Q: The target is translation initiation factor IF-1 from Acidobacteriota, with this sequence: MDSDGEGSAGRRAQVVGTVTETLPSAMYRVRLDDGPFVMVHIADRTDRNFVRILVGDRVRVELSPVDIGRGRIVGKI
The starting binder is an antibody Fv: VH: QVQLQQSGAELSKPGASVKMSCKASGYTFTDHLMHWIKQRPGQGLEWIGYILTDTGVPEYNQNFKDKATLTADKSSSTAYMELSSLTSEDSAVYYCARIELRSSYWGQGTTLTVSS VL: DIQLTQSPSSLAVSAGDNVTMSCKSSQSLYSSSYGRNLFAWYQQKPGQSPKLLIYWASNRYSGVPDRFTGSGSGTDFTLTISRVQVEDLAIYYCHQYFQLSTFGGGTKLEIK

Computed backbone of the complex, before any changes:
């Protein structure tokens, strides 16, 4: 998602999807509401109790600005 | 500058396996995915899959799930692809590439010839 | 699976001509998540690796001359090359990255 250059906070837009699968190395497959799958990890936090993620959960994802099909979970809905 | 240096040409027999490499330089290897693409002589480009170079998790084109195995070695900044149970249909040029939302960087290709 | 169909499969033109080629997708490539069409054009000259020309359907990659124009949205995409030059001899591939990755079959551009 491109930032608005006129007064935007500079924050990446967050999108919503559904966790469909757990993957090795603490990765998850998420189907975004507009259809594609992305591979995601939980956003870096020092607190291990930040978010517990299960298949079926609705999650907020920040998409990679570089890599196709990659993002990070920044919250649970 | 970003460079992807692929291993040299391979000549193999049907039924064998081959492992080819793609050494990355000019950037932080683990910050970017690595894609692999097949091109048979006189034919178009066929996407094989990509690998997350930081975690080693691959994603495959369905047609290549039983043919290709993608791996990455962080310590040498090198991605690998192994092709198994080779047939003449595997004779092709194979590319590694960083294919990104706004940019693309390709290796020079590795030619594989499978002959009886 | 997303299929891309390129047309024509080949064409031959004279230097200085304008050229148009098309790529049709079996499903829309517009992503509301990215706010973009996840679609690209590549050029492959003889003996070379593919090179990115256009990303997000219409954005020229760094160093690509402005005679290359990408257009279209959703399922229908067009590459136009104005005032074709001899060095434009290549095969042109469309590419979708909406879901995984798919390349079109290519359009071969020749100079008469």
């Amino acid at each position: 998602m491109d930032s608005d250059g006129e007064g935007s906070a500079g924050r990446r837009a967050q999108v919503v999807g559904t966790v469909t699968e757990t993957l090795p190395s603490a990765m998850y497959r998420v189907r975004l509401d507009d259809g594609p799958f992305v591979m995601v990890h939980i956003a870096d936090r020092t607190d291990r109790n930040f978010v517990r993620i299960l298949v079926g959960d609705r999650v907020r994802v920040e998409l990679s600005p570089v890599d196709i099909g990659r993002g990070r979970i920044v919250g649970k809905i | 500058q970003v460079q992807l240096q692929q291993s040299g040409a391979e000549l193999s027999k049907p039924g064998a396996s081959v492992k080819m490499s793609c050494k990355a330089s000019g950037y932080t290897f683990t910050d970017h995915l690595m894609h692999w693409i097949k091109q048979r002589p006189g034919q178009g480009l066929e996407w094989i899959g990509y690998i997350l170079t930081d975690t080693g998790v691959p994603e495959y084109n369905q047609n290549f799930k039983d043919k290709a195995t993608l791996t990455a070695d962080k310590s040498s900044s090198t991605a690998y692809m192994e092709l198994s149970s080779l047939t003449s249909e595997d004779s092709a040029v194979y590319y590694c590439a960083r294919i990104e939302l706004r940019s693309s960087y390709w290796g020079q290709g590795t030619t594989l010839t499978v002959s009886s | 699976d997303i299929q891309l169909t390129q047309s024509p499969s080949s064409l031959a033109v004279s230097a200085g001509d304008n050229v148009t080629m098309s790529c049709k997708s079996s499903q829309s490539l517009y992503s509301s998540s990215y706010g973009r069409n996840l679609f690209a054009w590549y050029q492959q000259k003889p003996g070379q690796s593919p090179k990115l020309l256009i990303y997000w359907a219409s954005n020229r990659y760094s160093g690509v001359p402005d005679r290359f124009t990408g257009s279209g949205s959703g399922t229908d995409f067009t590459l136009t090359i104005s005032r074709v030059q001899v060095e434009d001899l290549a095969i042109y591939y469309c590419h979708q990255y909406f879901q995984l990755s798919t390349f079109g079959g290519g359009t071969k551009l020749e100079i008469k």
Where do they meet?

A: All structures and binding effects here are computed, and none is measured. Numbering is sequential along each chain; binder residues are marked VH or VL, and the rest are the target's. The site spans several strands and loops. VH covers target M27, R29, M39, R70 and the loop from P65 to I68. VL reaches target D34, P36 and F37, along with hydrophobic V15, L63 and I68.

Q: What happens with VL S33R and VL Q99W?

A: Predicted binding is greatly reduced. VL S33 hydrogen-bonds to target D34 through both side chain and backbone and touches V15, while VL Q99 lies against P36 and F37 and bonds to the F37 backbone. The variant has no reliable placement. Both replacements add bulk, so crowding is plausible, but their effects cannot be separated.

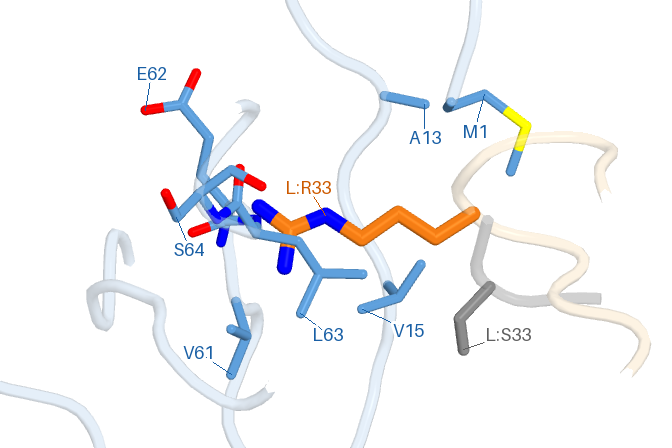
VL S33R near target V15 and L63, with the variant laid onto the earlier pose, the old side chain gray, the new one orange and target residues blue. Here and below, any dashes link polar atoms that lie close in one sampled model; a bond that most other predictions lack is treated as absent in the text.

Q: What about VL S33N?

A: It is predicted to weaken binding. Asparagine touches target V15 and L63 but loses both bonds to D34, and VL S31 loses its own. A new bond from VL Y34 to the target S64 backbone apparently fails to compensate. A small hydroxyl seems to suit this spot beside the carboxylate.

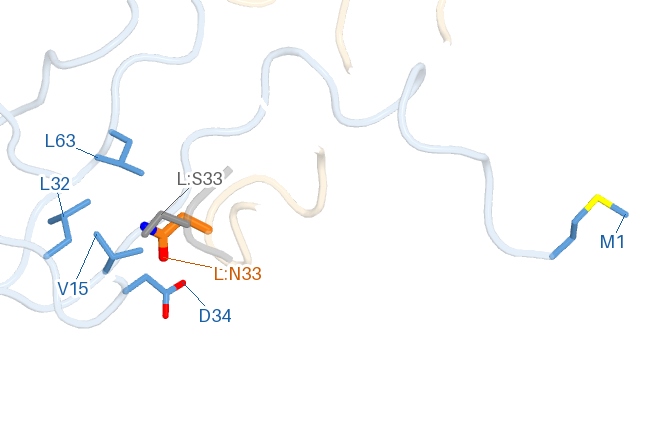
VL S33N with target V15, D34 and L63.

Q: And VH E59R with VL S32E?

A: Predicted binding falls sharply. Originally, VH E59 forms a salt bridge with target R29, and the VL S32 backbone bonds to D34. No dependable pose emerges for the variant. Each replacement puts a like charge near the old partner, so either could cause repulsion.

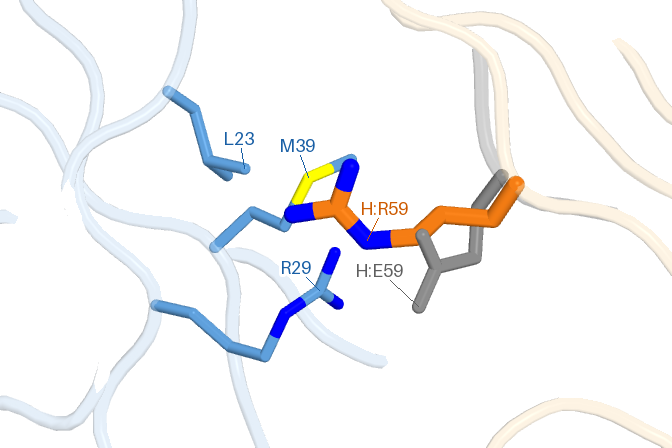
VH E59R near target R29 and M39, with the variant laid onto the earlier pose.

Q: How do VH L52I and VL F98I fare?

A: Predicted binding is essentially unchanged. VH I52 keeps leucine's contacts with target M39 and R70, and VL I98 still rests on P36, so both spots seem to accept another hydrophobic shape. The VH D54 salt bridge to R70 disappears, while VH L33 reaches R70 and VL S32 gains a bond to D34. The starting design remains the running best.

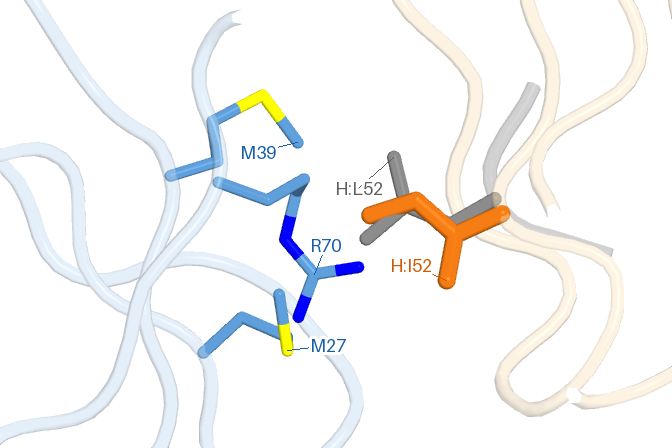
VH L52I with target M27, M39 and R70.

Q: What does VL F98L do?

A: It leaves predicted binding about the same and is not kept. Leucine covers target P36 as phenylalanine does, suggesting that this contact needs no aromatic ring.

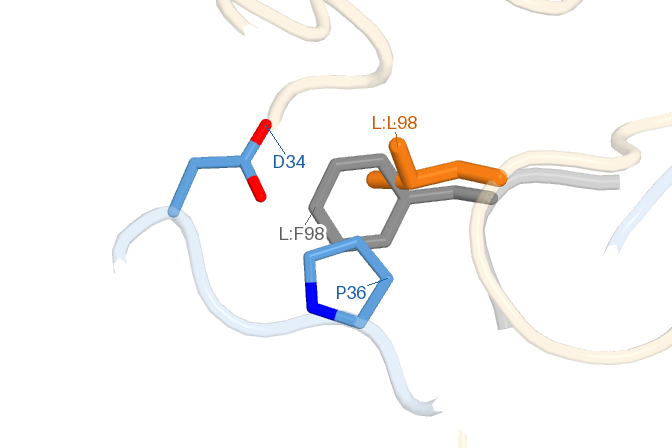
VL F98L with target D34 and P36.

Q: What about VH L101N with VL Y34G?

A: The pair is predicted to weaken binding severely. VH L101 nestles against target P65, V66 and I68, with a backbone-to-backbone bond to V66, and VL Y34 leans on L63. The variant's position is uncertain. Both replacements remove nonpolar surface, a likely cost beside these hydrophobic residues.

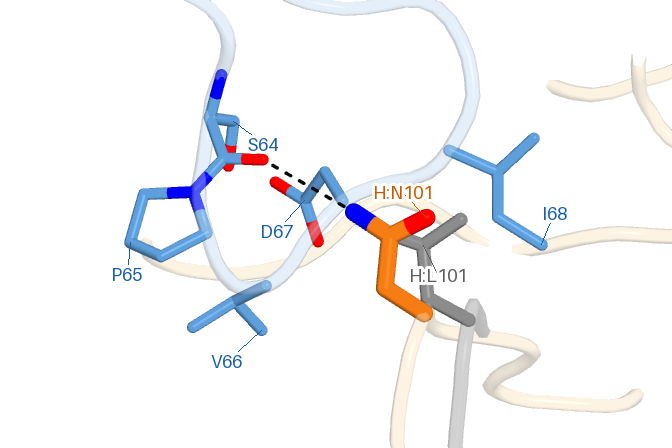
VH L101N with the target loop from S64 to I68.

Q: And VH D31G?

A: Predicted binding hardly moves, and the replacement is dropped. Aspartate and glycine both only graze target D67, so this position probably contributes little.

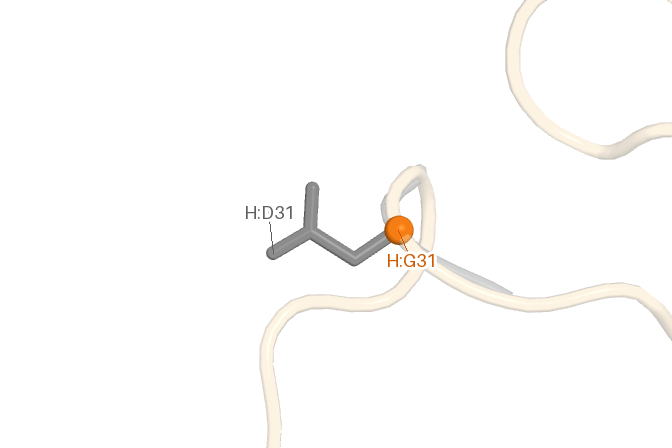
VH D31G, with no target residue close enough to be drawn.

Q: What comes of VH L33K with VL S33R?

A: Predicted binding is much reduced. VH L33 normally touches target D67, and VL S33 bonds to D34. Positive charges might seem suited to those aspartates, yet no convincing complex results. The long side chains may not fit, though VL S33R is again not tested alone.

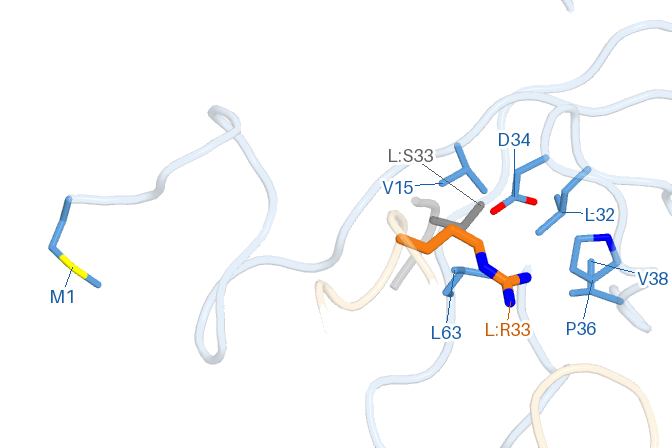
VL S33R with target V15, D34 and L63.

Q: How about VH L101F with VL F98Y?

A: Together they are predicted to strengthen binding, and this becomes the running best. VH F101 keeps leucine's loop contacts and backbone bond while also reaching target D67. VL Y98 still covers P36, and its hydroxyl allows a new hydrogen bond to the D34 backbone. Either addition could explain the gain.

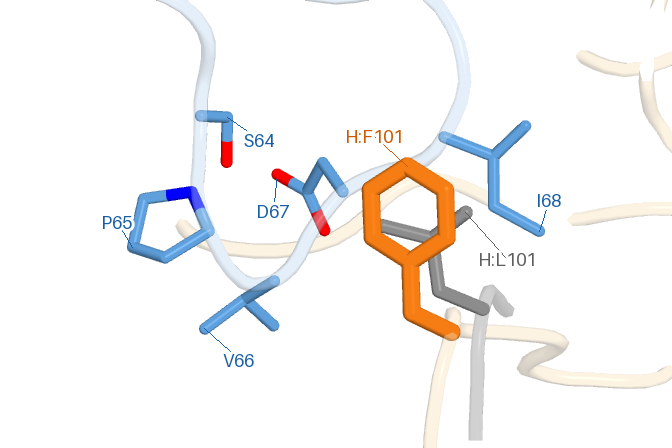
VH L101F with the target loop from S64 to I68.

Q: What do VH R102E and VL Y98E do?

A: They greatly reduce predicted binding. In the running best, VH R102 forms a salt bridge with target E6; glutamate there makes no lasting contact. VL E98 only brushes D34 and P36, giving up tyrosine's bond and packing, and VL Q99 stops packing against F37. Added negative charge probably suits these acidic surroundings poorly.

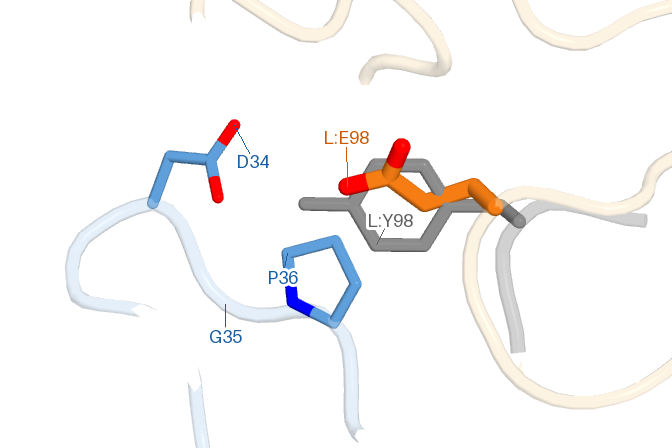
VL Y98E with target D34, G35 and P36.

Q: And VL S31N?

A: Predicted binding is reduced. Serine hydrogen-bonds to target D34, whereas asparagine scarcely reaches D34 or P36. VL S32 trades its backbone bond to D34 for a side-chain one, and VL Y34 gains a bond to the S64 backbone. The longer amide may fit less well, but these mixed changes do not settle the cause.

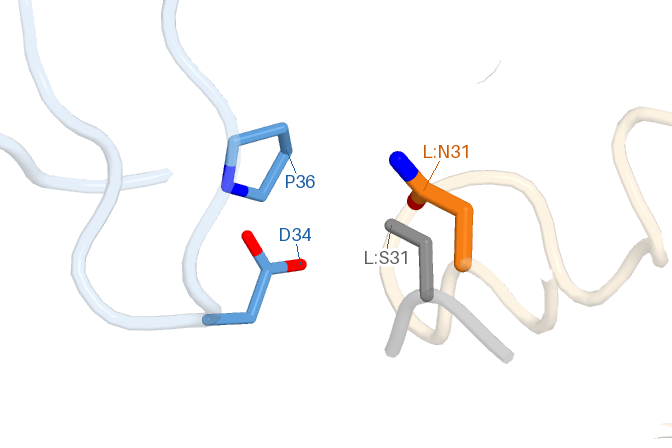
VL S31N with target D34 and P36.

Q: What about VH H32Y with VL Y97L?

A: A large loss of binding is predicted. VH H32 only skims target V66 and D67, while VL Y97 rests against I68. The variant cannot be placed with confidence, so contacts do not reveal which replacement matters.

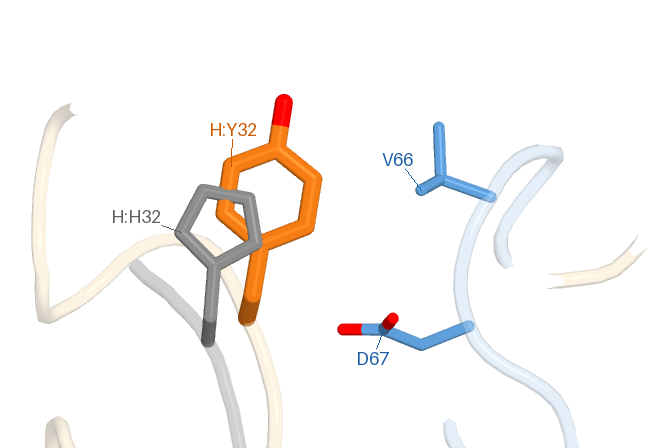
VH H32Y with target V66 and D67.

Q: How do VH L33S and VH L52K fare?

A: Predicted binding drops steeply. In the running best, both leucines lie against target R70, and VH L52 also meets M27 and M39. No trustworthy pose remains. Lysine between methionines and an arginine is a plausible mismatch, though serine may also leave a gap.

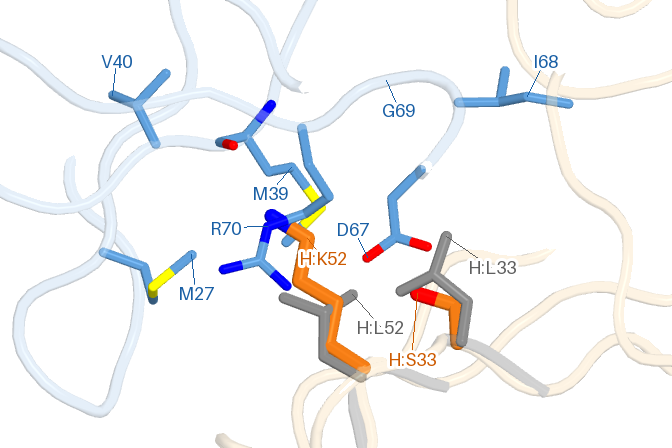
VH L52K and VH L33S near target M27, M39 and R70, with the variant laid onto the earlier pose.

Q: And VL S31D with VL Y97M?

A: These are predicted to weaken binding greatly. The antibody adopts a different pose: VL D31 forms a salt bridge with target R52 in place of serine's bond to D34, and VL M97 grazes F50 and R52 where tyrosine meets I68. Repulsion from D34 or loss of the ring could drive the move. A new salt bridge need not mean a better interface.

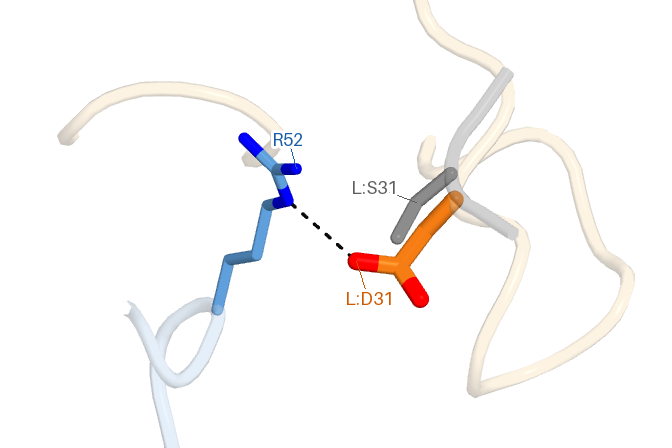
VL S31D with target R52, with the old binder laid onto the new pose.

Q: What does VH L33N do?

A: Predicted binding is improved, making this the running best. Leucine simply rests on target R70. Asparagine hydrogen-bonds to R70 and the I68 backbone, touches D67 and bonds to it through its own backbone. VH T55 also gains a backbone bond to S25. A compact, neutral amide, able to donate and accept hydrogen bonds, seems well matched to this polar spot.

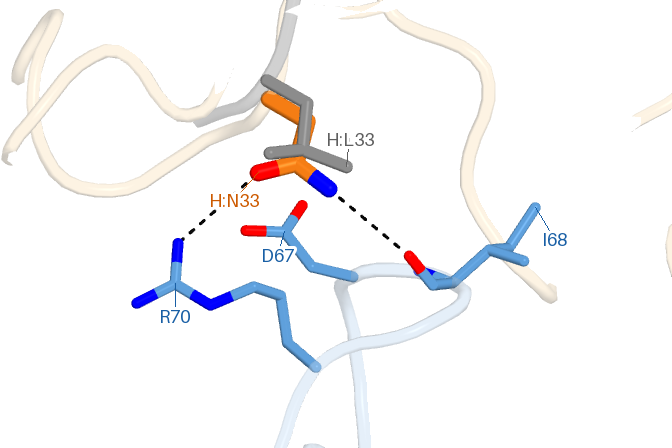
VH L33N with target D67, I68 and R70.

Q: What about VL S31T?

A: Predicted binding is about level, so serine stays. Threonine loses the bond to target D34 and barely meets it, while VL S32 switches from a backbone to a side-chain bond with D34. VL S31N shows similar changes yet fares worse, so side-chain shape may matter more than that one bond.

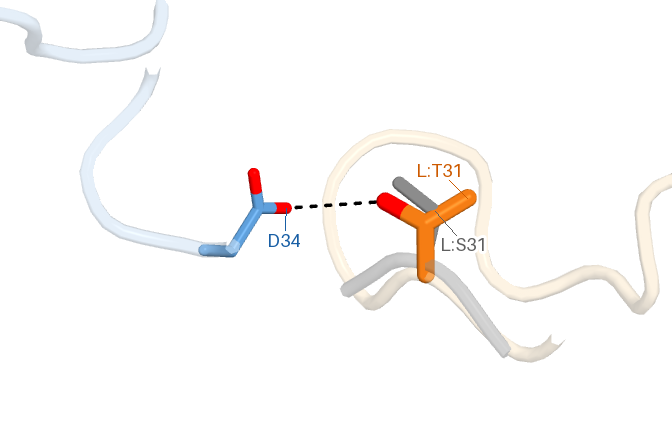
VL S31T with target D34.

Q: And VH Y50Q with VL Y34R?

A: The combination is predicted to weaken binding. VH Y50 covers target M39, but glutamine merely brushes I68. VL R34 keeps tyrosine's contact with L63 and adds a bond to the S64 backbone. Meanwhile, VH N33 loses its bond to I68 and VL S32 its backbone bond to D34. Uncovering the methionine may contribute, but neither replacement is isolated.

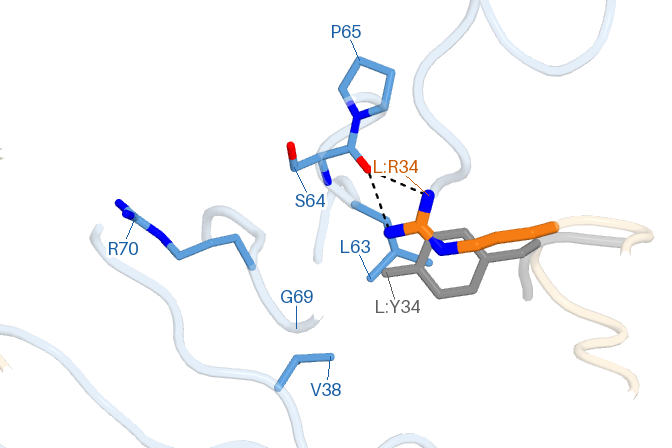
VL Y34R with target L63, S64 and P65.

Q: What comes of VH T55V with VH F101L?

A: Predicted binding is improved, and this becomes the running best. VH V55 packs against target S25 and M27, where threonine touches M27 and makes a backbone bond to S25. Exchanging a hydroxyl for a methyl may suit the methionine. VH L101 returns, giving up the D67 contact but keeping the other loop contacts. The credit cannot be divided, though phenylalanine appears dispensable.

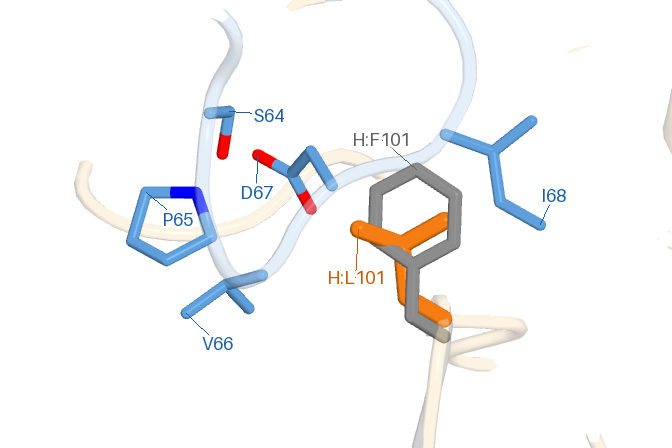
VH F101L with the target loop from S64 to I68.

Q: Which design is best overall?

A: That last variant, which differs from the start by VH L33N, VH T55V and VL F98Y. Its predicted binding is far stronger, with moderate confidence in the modelled interface. Its sequence is: VH: QVQLQQSGAELSKPGASVKMSCKASGYTFTDHNMHWIKQRPGQGLEWIGYILTDVGVPEYNQNFKDKATLTADKSSSTAYMELSSLTSEDSAVYYCARIELRSSYWGQGTTLTVSS VL: DIQLTQSPSSLAVSAGDNVTMSCKSSQSLYSSSYGRNLFAWYQQKPGQSPKLLIYWASNRYSGVPDRFTGSGSGTDFTLTISRVQVEDLAIYYCHQYYQLSTFGGGTKLEIK

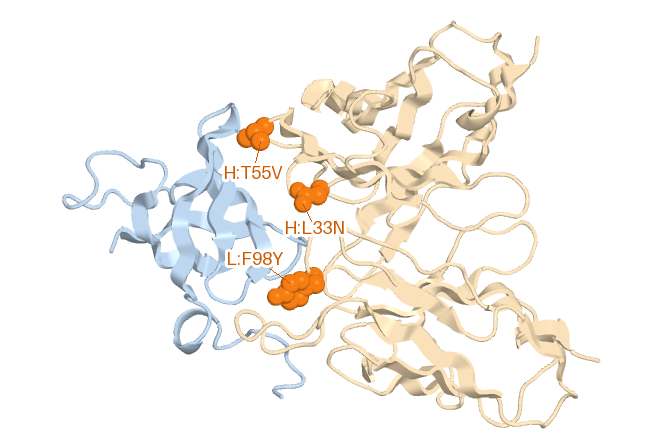
The final complex, with the target pale blue, the binder pale orange and side chains that differ from the start as orange spheres.

Q: What does this target want from a binder?

A: The predictions favor asparagine at VH 33, bonding to the target's D67 and I68 loop; it is the only gain traced to a single replacement. Around target D34 they favor small hydroxyl side chains: serine at VL 33, and serine or threonine at VL 31. VL 98 accepts several hydrophobic residues over P36, with tyrosine adding a hydrogen bond.

Elsewhere, the favored designs offer nonpolar surface: leucine or phenylalanine at VH 101 and tyrosine at VL 97 against the P65 to I68 loop, VH Y50, L52 and V55 over the methionines, and VL Y34 on L63. They also keep VH E59 opposite target R29.

The predictions argue against larger residues at VL 33, acids near target D34, charge reversals at VH 59 or 102, and polar replacements on the hydrophobic patches. Most of those warnings come from paired replacements, so they are less certain for any one position.